The target is an ABM domain-containing protein from Pseudomonadaceae.

Target sequence: MTTALTLIATINALPGHAEAVAAGLQRLVTATCAEPGCLQYALHRNKENSHQFVMIEQWRDAEALDQHRAAPHFVHFTNTFGERLAGIDLLPLQPLT

Starting antibody Fv, with heavy (HC) and light (LC) chains each numbered sequentially: VH: EVQLVQSGAEVKKPGSSVKVSCKASGGTLSNYIISWVRQAPGQGLEWMGGIDFFFGTINYAQKFQGRVTITADESTSTAYMELSSLRSEDTAVYYCARSNVKNLLDEHSIESWGQGTLVTVSS VL: NFMLTQPHSVSESPGKTVTISCTRSSGKIRSGFVYWYQQRPGSAPTTVIYRNSKRASGVPDRFSGSIDSSSNSASLTISGLKTEDEADYYCQSYEYPNSDLVFGGGTKLTVL

Predicted complex (target, then binder):
Amino acid sequence: MTTALTLIATINALPGHAEAVAAGLQRLVTATCAEPGCLQYALHRNKENSHQFVMIEQWRDAEALDQHRAAPHFVHFTNTFGERLAGIDLLPLQPLT
Amino acid sequence: EVQLVQSGAEVKKPGSSVKVSCKASGGTLSNYIISWVRQAPGQGLEWMGGIDFFFGTINYAQKFQGRVTITADESTSTAYMELSSLRSEDTAVYYCARSNVKNLLDEHSIESWGQGTLVTVSS
Amino acid sequence: NFMLTQPHSVSESPGKTVTISCTRSSGKIRSGFVYWYQQRPGSAPTTVIYRNSKRASGVPDRFSGSIDSSSNSASLTISGLKTEDEADYYCQSYEYPNSDLVFGGGTKLTVL
């Protein structure tokens, strides 16, 4: 039985890196939205902290998310920007409606 | 702080099996990977496999495929590694190790290690 | 897959600087992050460096990590060497898409 997954990713850029990270995330969104298992991949910037970004994500199932984490565009993003980030924190969600 | 506490040392005969436990105290397993790494006397660290509680997946190193079984009991926050068909070259200290998948960038980094379990295989 | 090759042993005097190399046999060193662990005799390893160059909590700033793409290697550098730094050091990496962890063979650091 497959169950759609909803999660929030919070991406925190280190000082001086917010605009480069934002540009990298925008390219990541374009590639990620082309994945067959991607139902939603929406990039946001925190209005009160210009260095914090939030990705609102929905995946067809756990396999789709696993395929995303192995995808070349995702791996490229993490390898290119990983040293310019404090972290990427994941929050899995259970829908109540 | 979360500690990983492993079961005690064991002496085994060739051809038998061993099952080592790894209990995570002070926390839950749901955001973690538990990996198993062994170290033969005078040798380096060797990854055997791991269980990812966030995605619910289990992966084994090719060398151990078919001989190693990794299981867990989430209600007791305990992971298990069973190695079958033991040989003398399986004599080693067996470590469990924890990675935090909640921070995606560090999922392949070991943040804490158990104390190790010596398994001796002798005839 | 690939192997990570480290020198078997290195030694240096207190106060000096030592560098431990970690060379990747195939594929590019930057295809995954490199991590470094310290292991004292009779103890479990502890993390020193993560994500190529970041120090784990409590690790002195005289420990540093770096990547050299031209030699396809990572390095752990310890400056101001102290006798307490005497230990075995392991590099570790991985390669997407698999989840396998790959350890170097280890380097015994002796402080003379």
């Amino acid at each position: 039985m497959t169950t759609a997954l909803t999660l929030i990713a919070t991406i925190n850029a280190l000082p001086g890196h917010a605009e480069a990270v934002a540009a990298g995330l925008q390219r990541l969104v374009t590639a990620t939205c082309a994945e067959p298992g991607c139902l939603q991949y929406a990039l946001h910037r925190n209005k009160e902290n210009s260095h914090q970004f939030v990705m609102i994500e929905q995946w067809r199932d756990a396999e789709a998310l696993d395929q995303h984490r192995a995808a070349p565009h995702f791996v490229h993003f993490t390898n290119t920007f990983g040293e310019r980030l404090a972290g990427i924190d994941l929050l899995p969600l259970q829908p109540l409606t | 702080e979360v500690q990983l506490v492993q079961s005690g040392a064991e002496v085994k005969k060739p051809g038998s099996s061993v099952k080592v436990s790894c209990k995570a105290s002070g926390g839950t397993l749901s955001n973690y990977i538990i990996s198993w790494v062994r170290q033969a006397p005078g040798q380096g660290l060797e990854w055997m496999g791991g269980i990812d509680f966030f995605f619910g997946t289990i992966n084994y190193a090719q060398k151990f495929q078919g001989r190693v079984t990794i299981t867990a009991d989430e209600s007791t926050s305990t992971a298990y590694m069973e190695l079958s068909s033991l040989r003398s070259e399986d004599t080693a200290v067996y470590y469990c190790a924890r990675s935090n998948v909640k921070n995606l960038l560090d999922e392949h980094s070991i943040e804490s290690w158990g104390q190790g379990t010596l398994v001796t295989v002798s005839s | 897959n690939f192997m990570l090759t480290q020198p078997h042993s290195v030694s240096e005097s207190p106060g000096k600087t030592v560098t431990i190399s970690c060379t990747r046999s195939s594929g590019k060193i930057r295809s995954g992050f490199v991590y470094w662990y310290q292991q004292r005799p009779g103890s479990a390893p502890t993390t020193v460096i993560y994500r190529n160059s970041k120090r784990a909590s409590g690790v002195p700033d005289r420990f540093s990590g770096s990547i050299d793409s031209s030699s396809n290697s990572a390095s752990l550098t310890i400056s101001g060497l102290k006798t307490e730094d005497e230990a075995d050091y392991y590099c570790q990496s991985y390669e997407y898409p698999n989840s396998d962890l790959v350890f170097g063979g280890g380097t015994k650091l002796t402080v003379l």

All structures and binding effects here are computed, not measured.

Say we engineer HC Phe54Tyr/LC Ser31Asp into the binder. Gain, loss, or no real change?

Prediction: Gain. HC Tyr54 keeps the ring's contact with target Pro92 and adds a hydrogen bond to the target's Leu90 backbone, presumably through its hydroxyl. LC Asp31 only grazes target Val75 and Asn79, where serine's backbone bonded to Asn79. Tyrosine looks the likelier contributor, but neither swap is tested alone. This mutant becomes the incumbent.

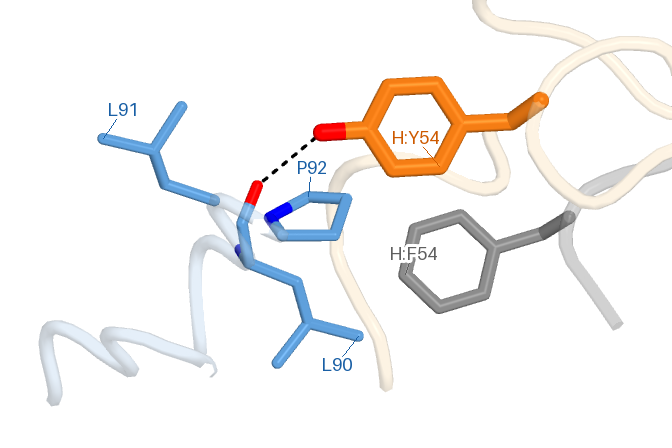
HC Phe54Tyr beside target Leu90, Leu91 and Pro92, with the old side chain gray, the new orange and the target's residues blue. Each close-up shows one of several predicted models, with close polar atoms joined by dashes; some don't hold up in repeat predictions, and the text doesn't count them.

Which tag fits LC Pro97Asp: better, worse or tie?

Prediction: Tie. Proline only brushes target Ala70, and aspartate finds no lasting partner, so little seems at stake here. LC Lys54 also lets go of target Glu83 without apparent cost. The incumbent stays.

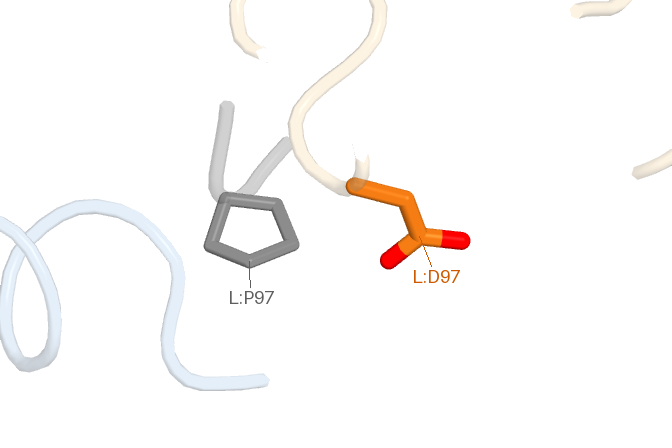
LC Pro97Asp, with the old binder laid onto the new pose and no target residue near enough to draw.

If HC Tyr54Trp/LC Ser53Tyr were the only difference from the incumbent, would binding remain the same?

Prediction: No, it would fall sharply. HC Tyr54 bonds to the target's Leu90 backbone, and LC Ser53 to target Glu83. Bulkier rings may fit these sites poorly, but the mutant cannot be placed reliably on the target, so no contacts can confirm that. We keep neither swap.

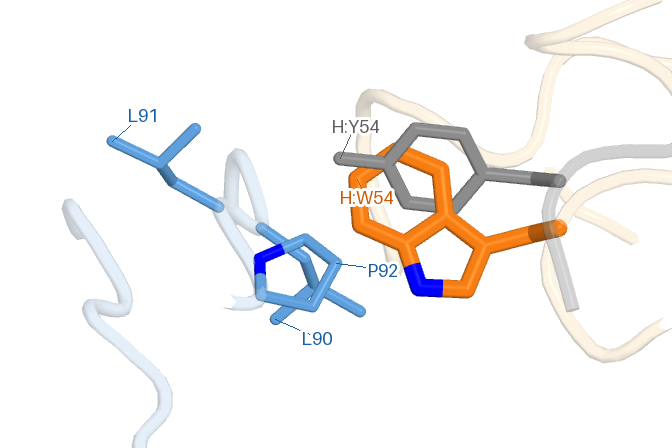
HC Tyr54Trp laid onto the earlier design's pose, beside target Leu90, Leu91 and Pro92.

Is HC Thr57Lys/Leu104Val something we'd regret ordering?

Prediction: No, it improves binding. In CDR-H3, Val104 retains leucine's backbone pairing with target Ile88 and its packing against Phe74, Ile88 and Leu90, and adds target Arg69. HC Lys57 just reaches target Asp66, whereas threonine had no steady partner. A compact hydrophobic fit, charge attraction or both may help. Both swaps carry forward.

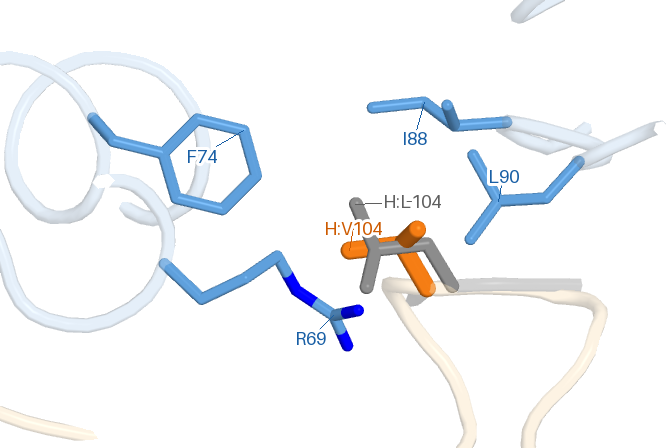
HC Leu104Val among target Arg69, Phe74, Ile88 and Leu90.

Suppose we introduce HC Val104Glu/LC Phe33Tyr. Gain, loss, or no real change?

Prediction: Loss. HC Glu104 keeps valine's contacts and adds a salt bridge to target Arg69. LC Tyr33 trades packing against target Asn79 and Gly82 for a hydrogen bond to the Thr78 backbone, while LC Arg30 and Ser53 lose their bonds to target Glu83. The light-chain losses may outweigh the new bridge. The incumbent stands.

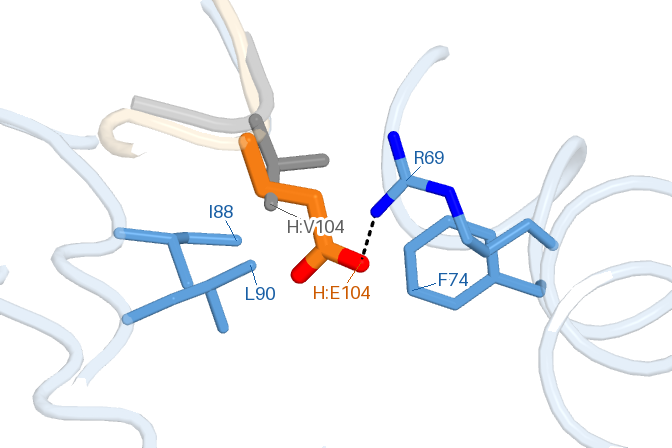
HC Val104Glu among target Arg69, Phe74, Ile88 and Leu90.

How would you tag LC Phe33Ile: better, worse or tie?

Prediction: Worse. Phenylalanine lies against target Asn79 and Gly82, whereas isoleucine merely skims Thr78 and Asn79. LC Arg30 loses its salt bridge to target Glu83, and LC Arg51 its bond to target Gly82. The flat ring probably suits the surface at glycine and helps position these arginines. Phenylalanine stays.

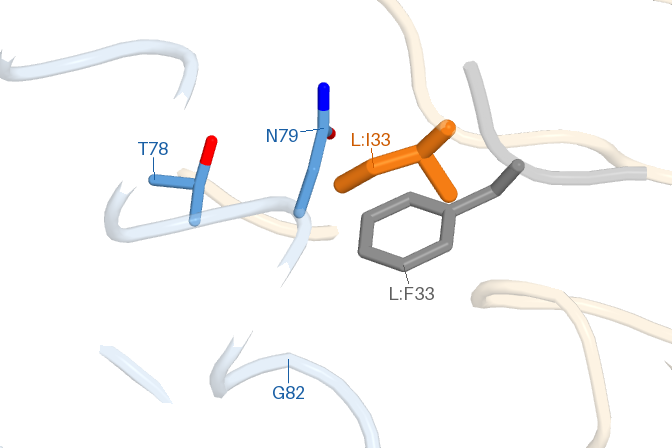
LC Phe33Ile beside target Thr78, Asn79 and Gly82.

With HC Tyr54Trp/LC Arg51Gln as the only difference, would binding hold steady?

Prediction: No, it would drop steeply. HC Trp54 still rests on target Pro92. LC Gln51, however, only grazes target Gly82 and Glu83, giving up arginine's hydrogen bonds to the Gly82, Leu85 and Ala86 backbone. HC Asn103 and LC Ser53 lose bonds too. Glutamine seems too short to span those carbonyls, though tryptophan may share the blame. We discard both.

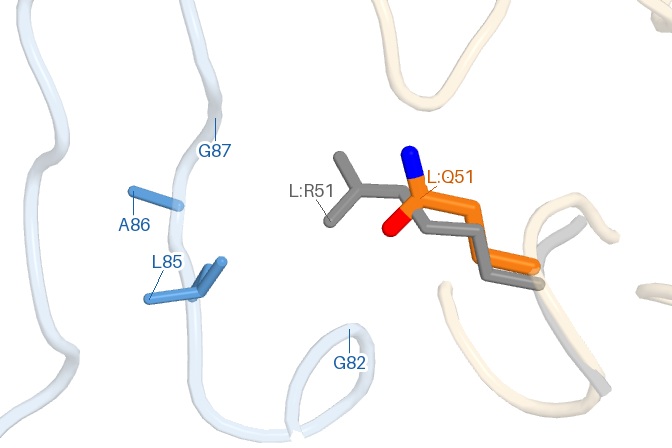
LC Arg51Gln beside target Gly82, Leu85, Ala86 and Gly87.

Would we regret ordering LC Asp31His/Asn52His?

Prediction: Not really; binding is about the same. LC His31 packs against target Asn79 in place of the backbone bond that aspartate makes in the incumbent. LC His52 keeps the hydrogen bond to target Glu83 and adds packing. Nearby gains and losses, including LC Arg30's lost bond to target Asn79, appear to cancel. The incumbent remains.

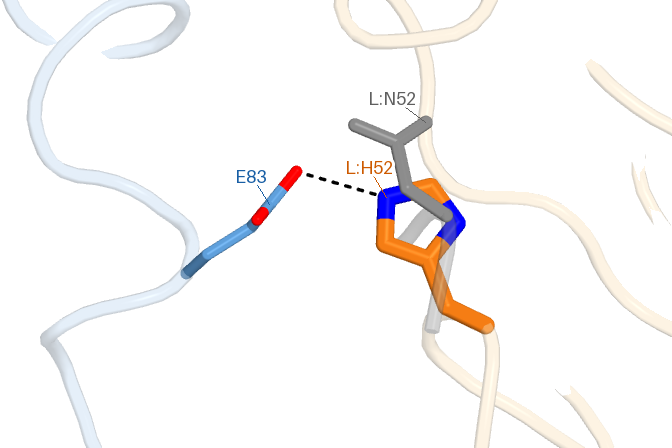
LC Asn52His beside target Glu83.

Say we build in HC Val101Gly. Gain, loss, or no real change?

Prediction: Gain. Valine scarcely reaches target Leu90 and glycine makes no steady contact, so the benefit looks indirect. HC Asn103 now packs against target Gly87 and hydrogen-bonds to Asp89, while HC Tyr54 settles onto target Leu90. Glycine's flexibility may let CDR-H3 fit the target's strand more closely. This is our new incumbent.

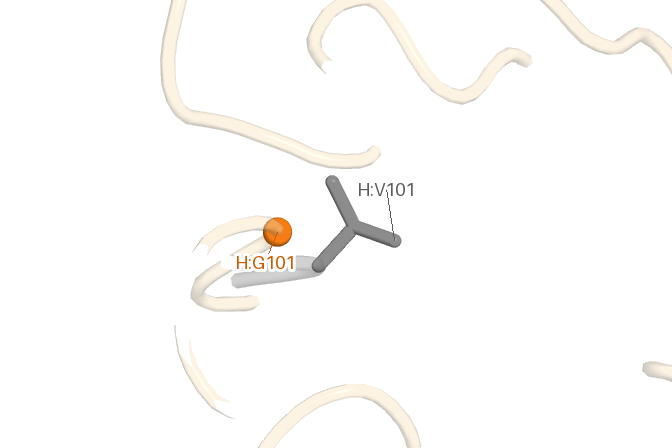
HC Val101Gly, with no target residue near enough to draw.

Better, worse or tie for HC Phe55Leu/LC Tyr96Thr?

Prediction: Tie. HC Phe55 packs against target Leu65 and Leu90, while leucine only brushes Arg69 and Leu90. LC Thr96 gives up tyrosine's contact with target Val75. The contacts don't explain why losing this packing costs so little. Neither swap is adopted.

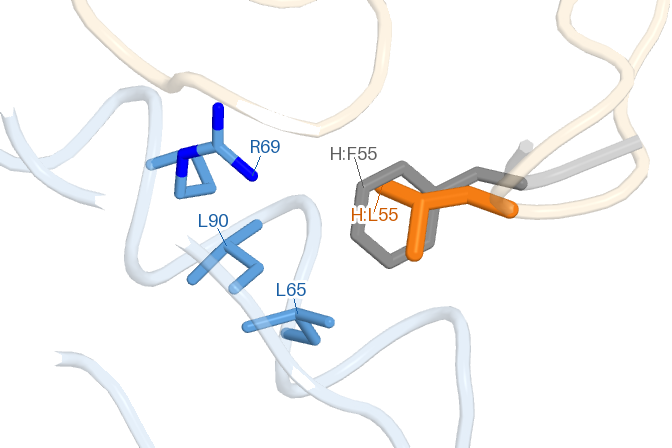
HC Phe55Leu beside target Leu65, Arg69 and Leu90.

If LC Phe33Tyr were the only change, would binding remain the same?

Prediction: No, it would decrease. Tyrosine again bonds to the target's Thr78 backbone at the expense of packing against Asn79 and Gly82, and LC Arg30 again loses its bridge to target Glu83. Satisfying the hydroxyl may pull the ring out of place. This swap alone could account for the earlier loss alongside HC Val104Glu. We keep phenylalanine.

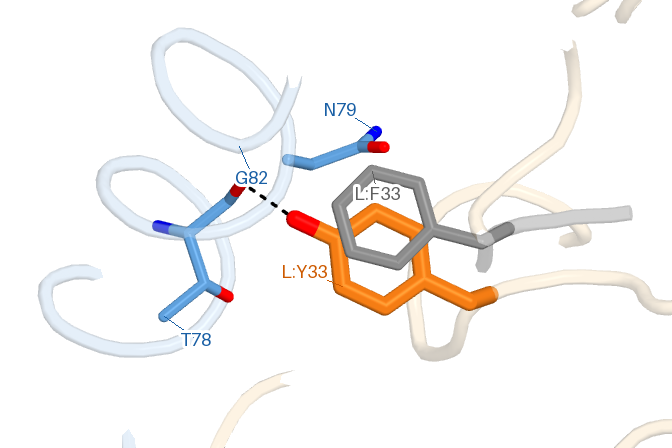
LC Phe33Tyr beside target Thr78, Asn79 and Gly82.

Is HC Val104Glu/Glu107Arg an order we'd regret?

Prediction: No, binding improves. The salt bridge to target Arg69 moves from HC Glu107 to HC Glu104, which still pairs with the target's Ile88 backbone and packs against Phe74, Ile88 and Leu90. Glutamate apparently offers both a greasy stem and a well-placed charge. HC Arg107 puts a like charge near target Arg69, so its own contribution is unclear, though it may spare Glu104 a competing acid. Both join the incumbent.

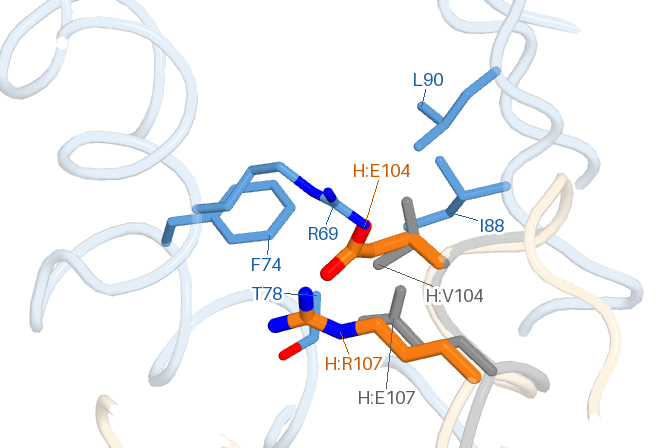
HC Val104Glu/Glu107Arg with target Arg69, Phe74, Thr78, Ile88 and Leu90.

Suppose we make LC Val34Ile/Tyr96Val. Gain, loss, or no real change?

Prediction: Gain. LC residue 34 has no steady target contact before or after. LC Val96 only skims target Ala70 and Val75, where tyrosine packed against Val75. These contacts don't explain the gain; altered packing within the antibody is one possibility. We carry both forward.

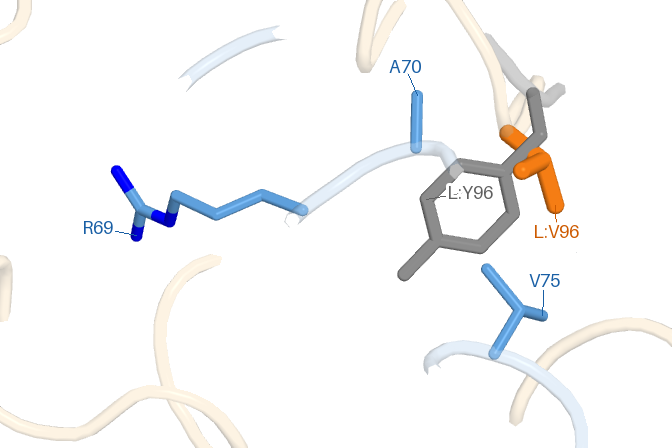
LC Tyr96Val beside target Arg69, Ala70 and Val75.

Which tag goes on HC Glu104Gln/LC Asn52Ala: better, worse or tie?

Prediction: Worse, by a wide margin. HC Gln104 preserves the packing and backbone pairing but offers target Arg69 a neutral hydrogen bond instead of a salt bridge. LC Ala52 loses asparagine's hold on target Glu83, and LC Arg30's bridge to it goes too. Weaker pairing at either charged site could be responsible. The incumbent holds.

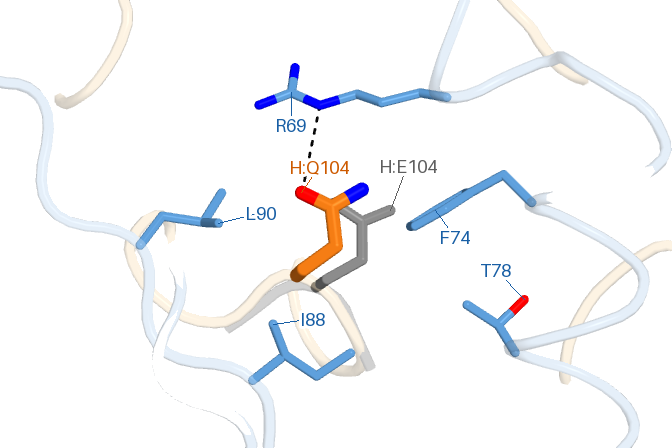
HC Glu104Gln with target Arg69, Phe74, Thr78, Ile88 and Leu90.

If only LC Arg51His/Ser53Gly set a mutant apart from the incumbent, would binding stay the same?

Prediction: No, it would decrease. LC His51 merely brushes target Glu83, forfeiting arginine's bonds to the Gly82, Leu85 and Ala86 backbone. LC Gly53 loses serine's hydrogen bond to target Glu83. Like glutamine, histidine probably lacks arginine's reach, although the two swaps' effects cannot be separated. Neither is kept.

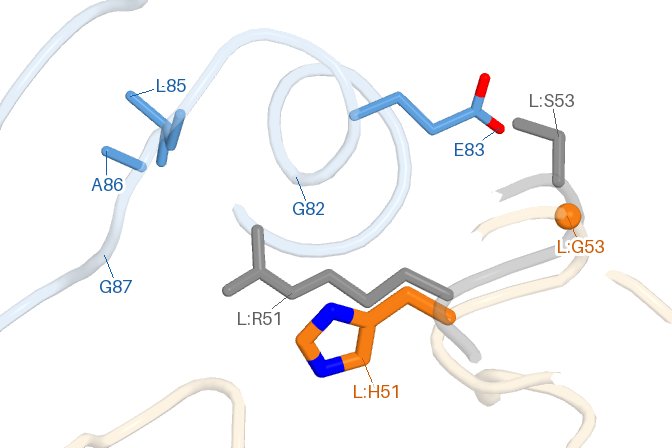
LC Arg51His/Ser53Gly with target Gly82, Glu83, Leu85, Ala86 and Gly87.

The best design overall carries HC Phe54Tyr/Thr57Lys/Val101Gly/Leu104Glu/Glu107Arg and LC Ser31Asp/Val34Ile/Tyr96Val. It is predicted to bind far better than the start, with a confidently modelled interface.

Its sequence: VH: EVQLVQSGAEVKKPGSSVKVSCKASGGTLSNYIISWVRQAPGQGLEWMGGIDFYFGKINYAQKFQGRVTITADESTSTAYMELSSLRSEDTAVYYCARSNGKNELDRHSIESWGQGTLVTVSS VL: NFMLTQPHSVSESPGKTVTISCTRSSGKIRDGFIYWYQQRPGSAPTTVIYRNSKRASGVPDRFSGSIDSSSNSASLTISGLKTEDEADYYCQSYEVPNSDLVFGGGTKLTVL

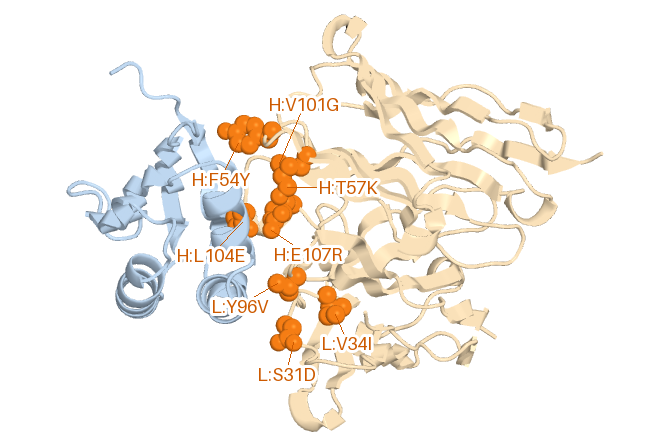
The whole final complex, with the target pale blue, the binder pale orange and side chains that differ from the start as orange spheres.

So what does this target want? The predictions favor a CDR-H3 whose backbone pairs with target Ile88 and Leu90, with glycine at HC 101 and hydrophobic HC Leu105 lying alongside the strand. HC 104 should pack against target Phe74, Ile88 and Leu90, preferably as a glutamate bridging to Arg69, accompanied by HC Arg107. HC Tyr54 on target Pro92 and HC Lys57 facing target Asp66 complete that side, though each arrives with another swap.

On the light chain, the predictions favor a plain aromatic ring at 33, a long arginine at 51 to reach the target's backbone, and Arg30, Asn52 and Ser53 as partners for target Glu83. LC 96 and 97 and HC 55 appear more forgiving. Avoid tyrosine or isoleucine at LC 33. On the less certain evidence of paired swaps, also avoid tryptophan at HC 54, shortening LC Arg51, neutralizing HC Glu104 and stripping target Glu83 of its polar partners.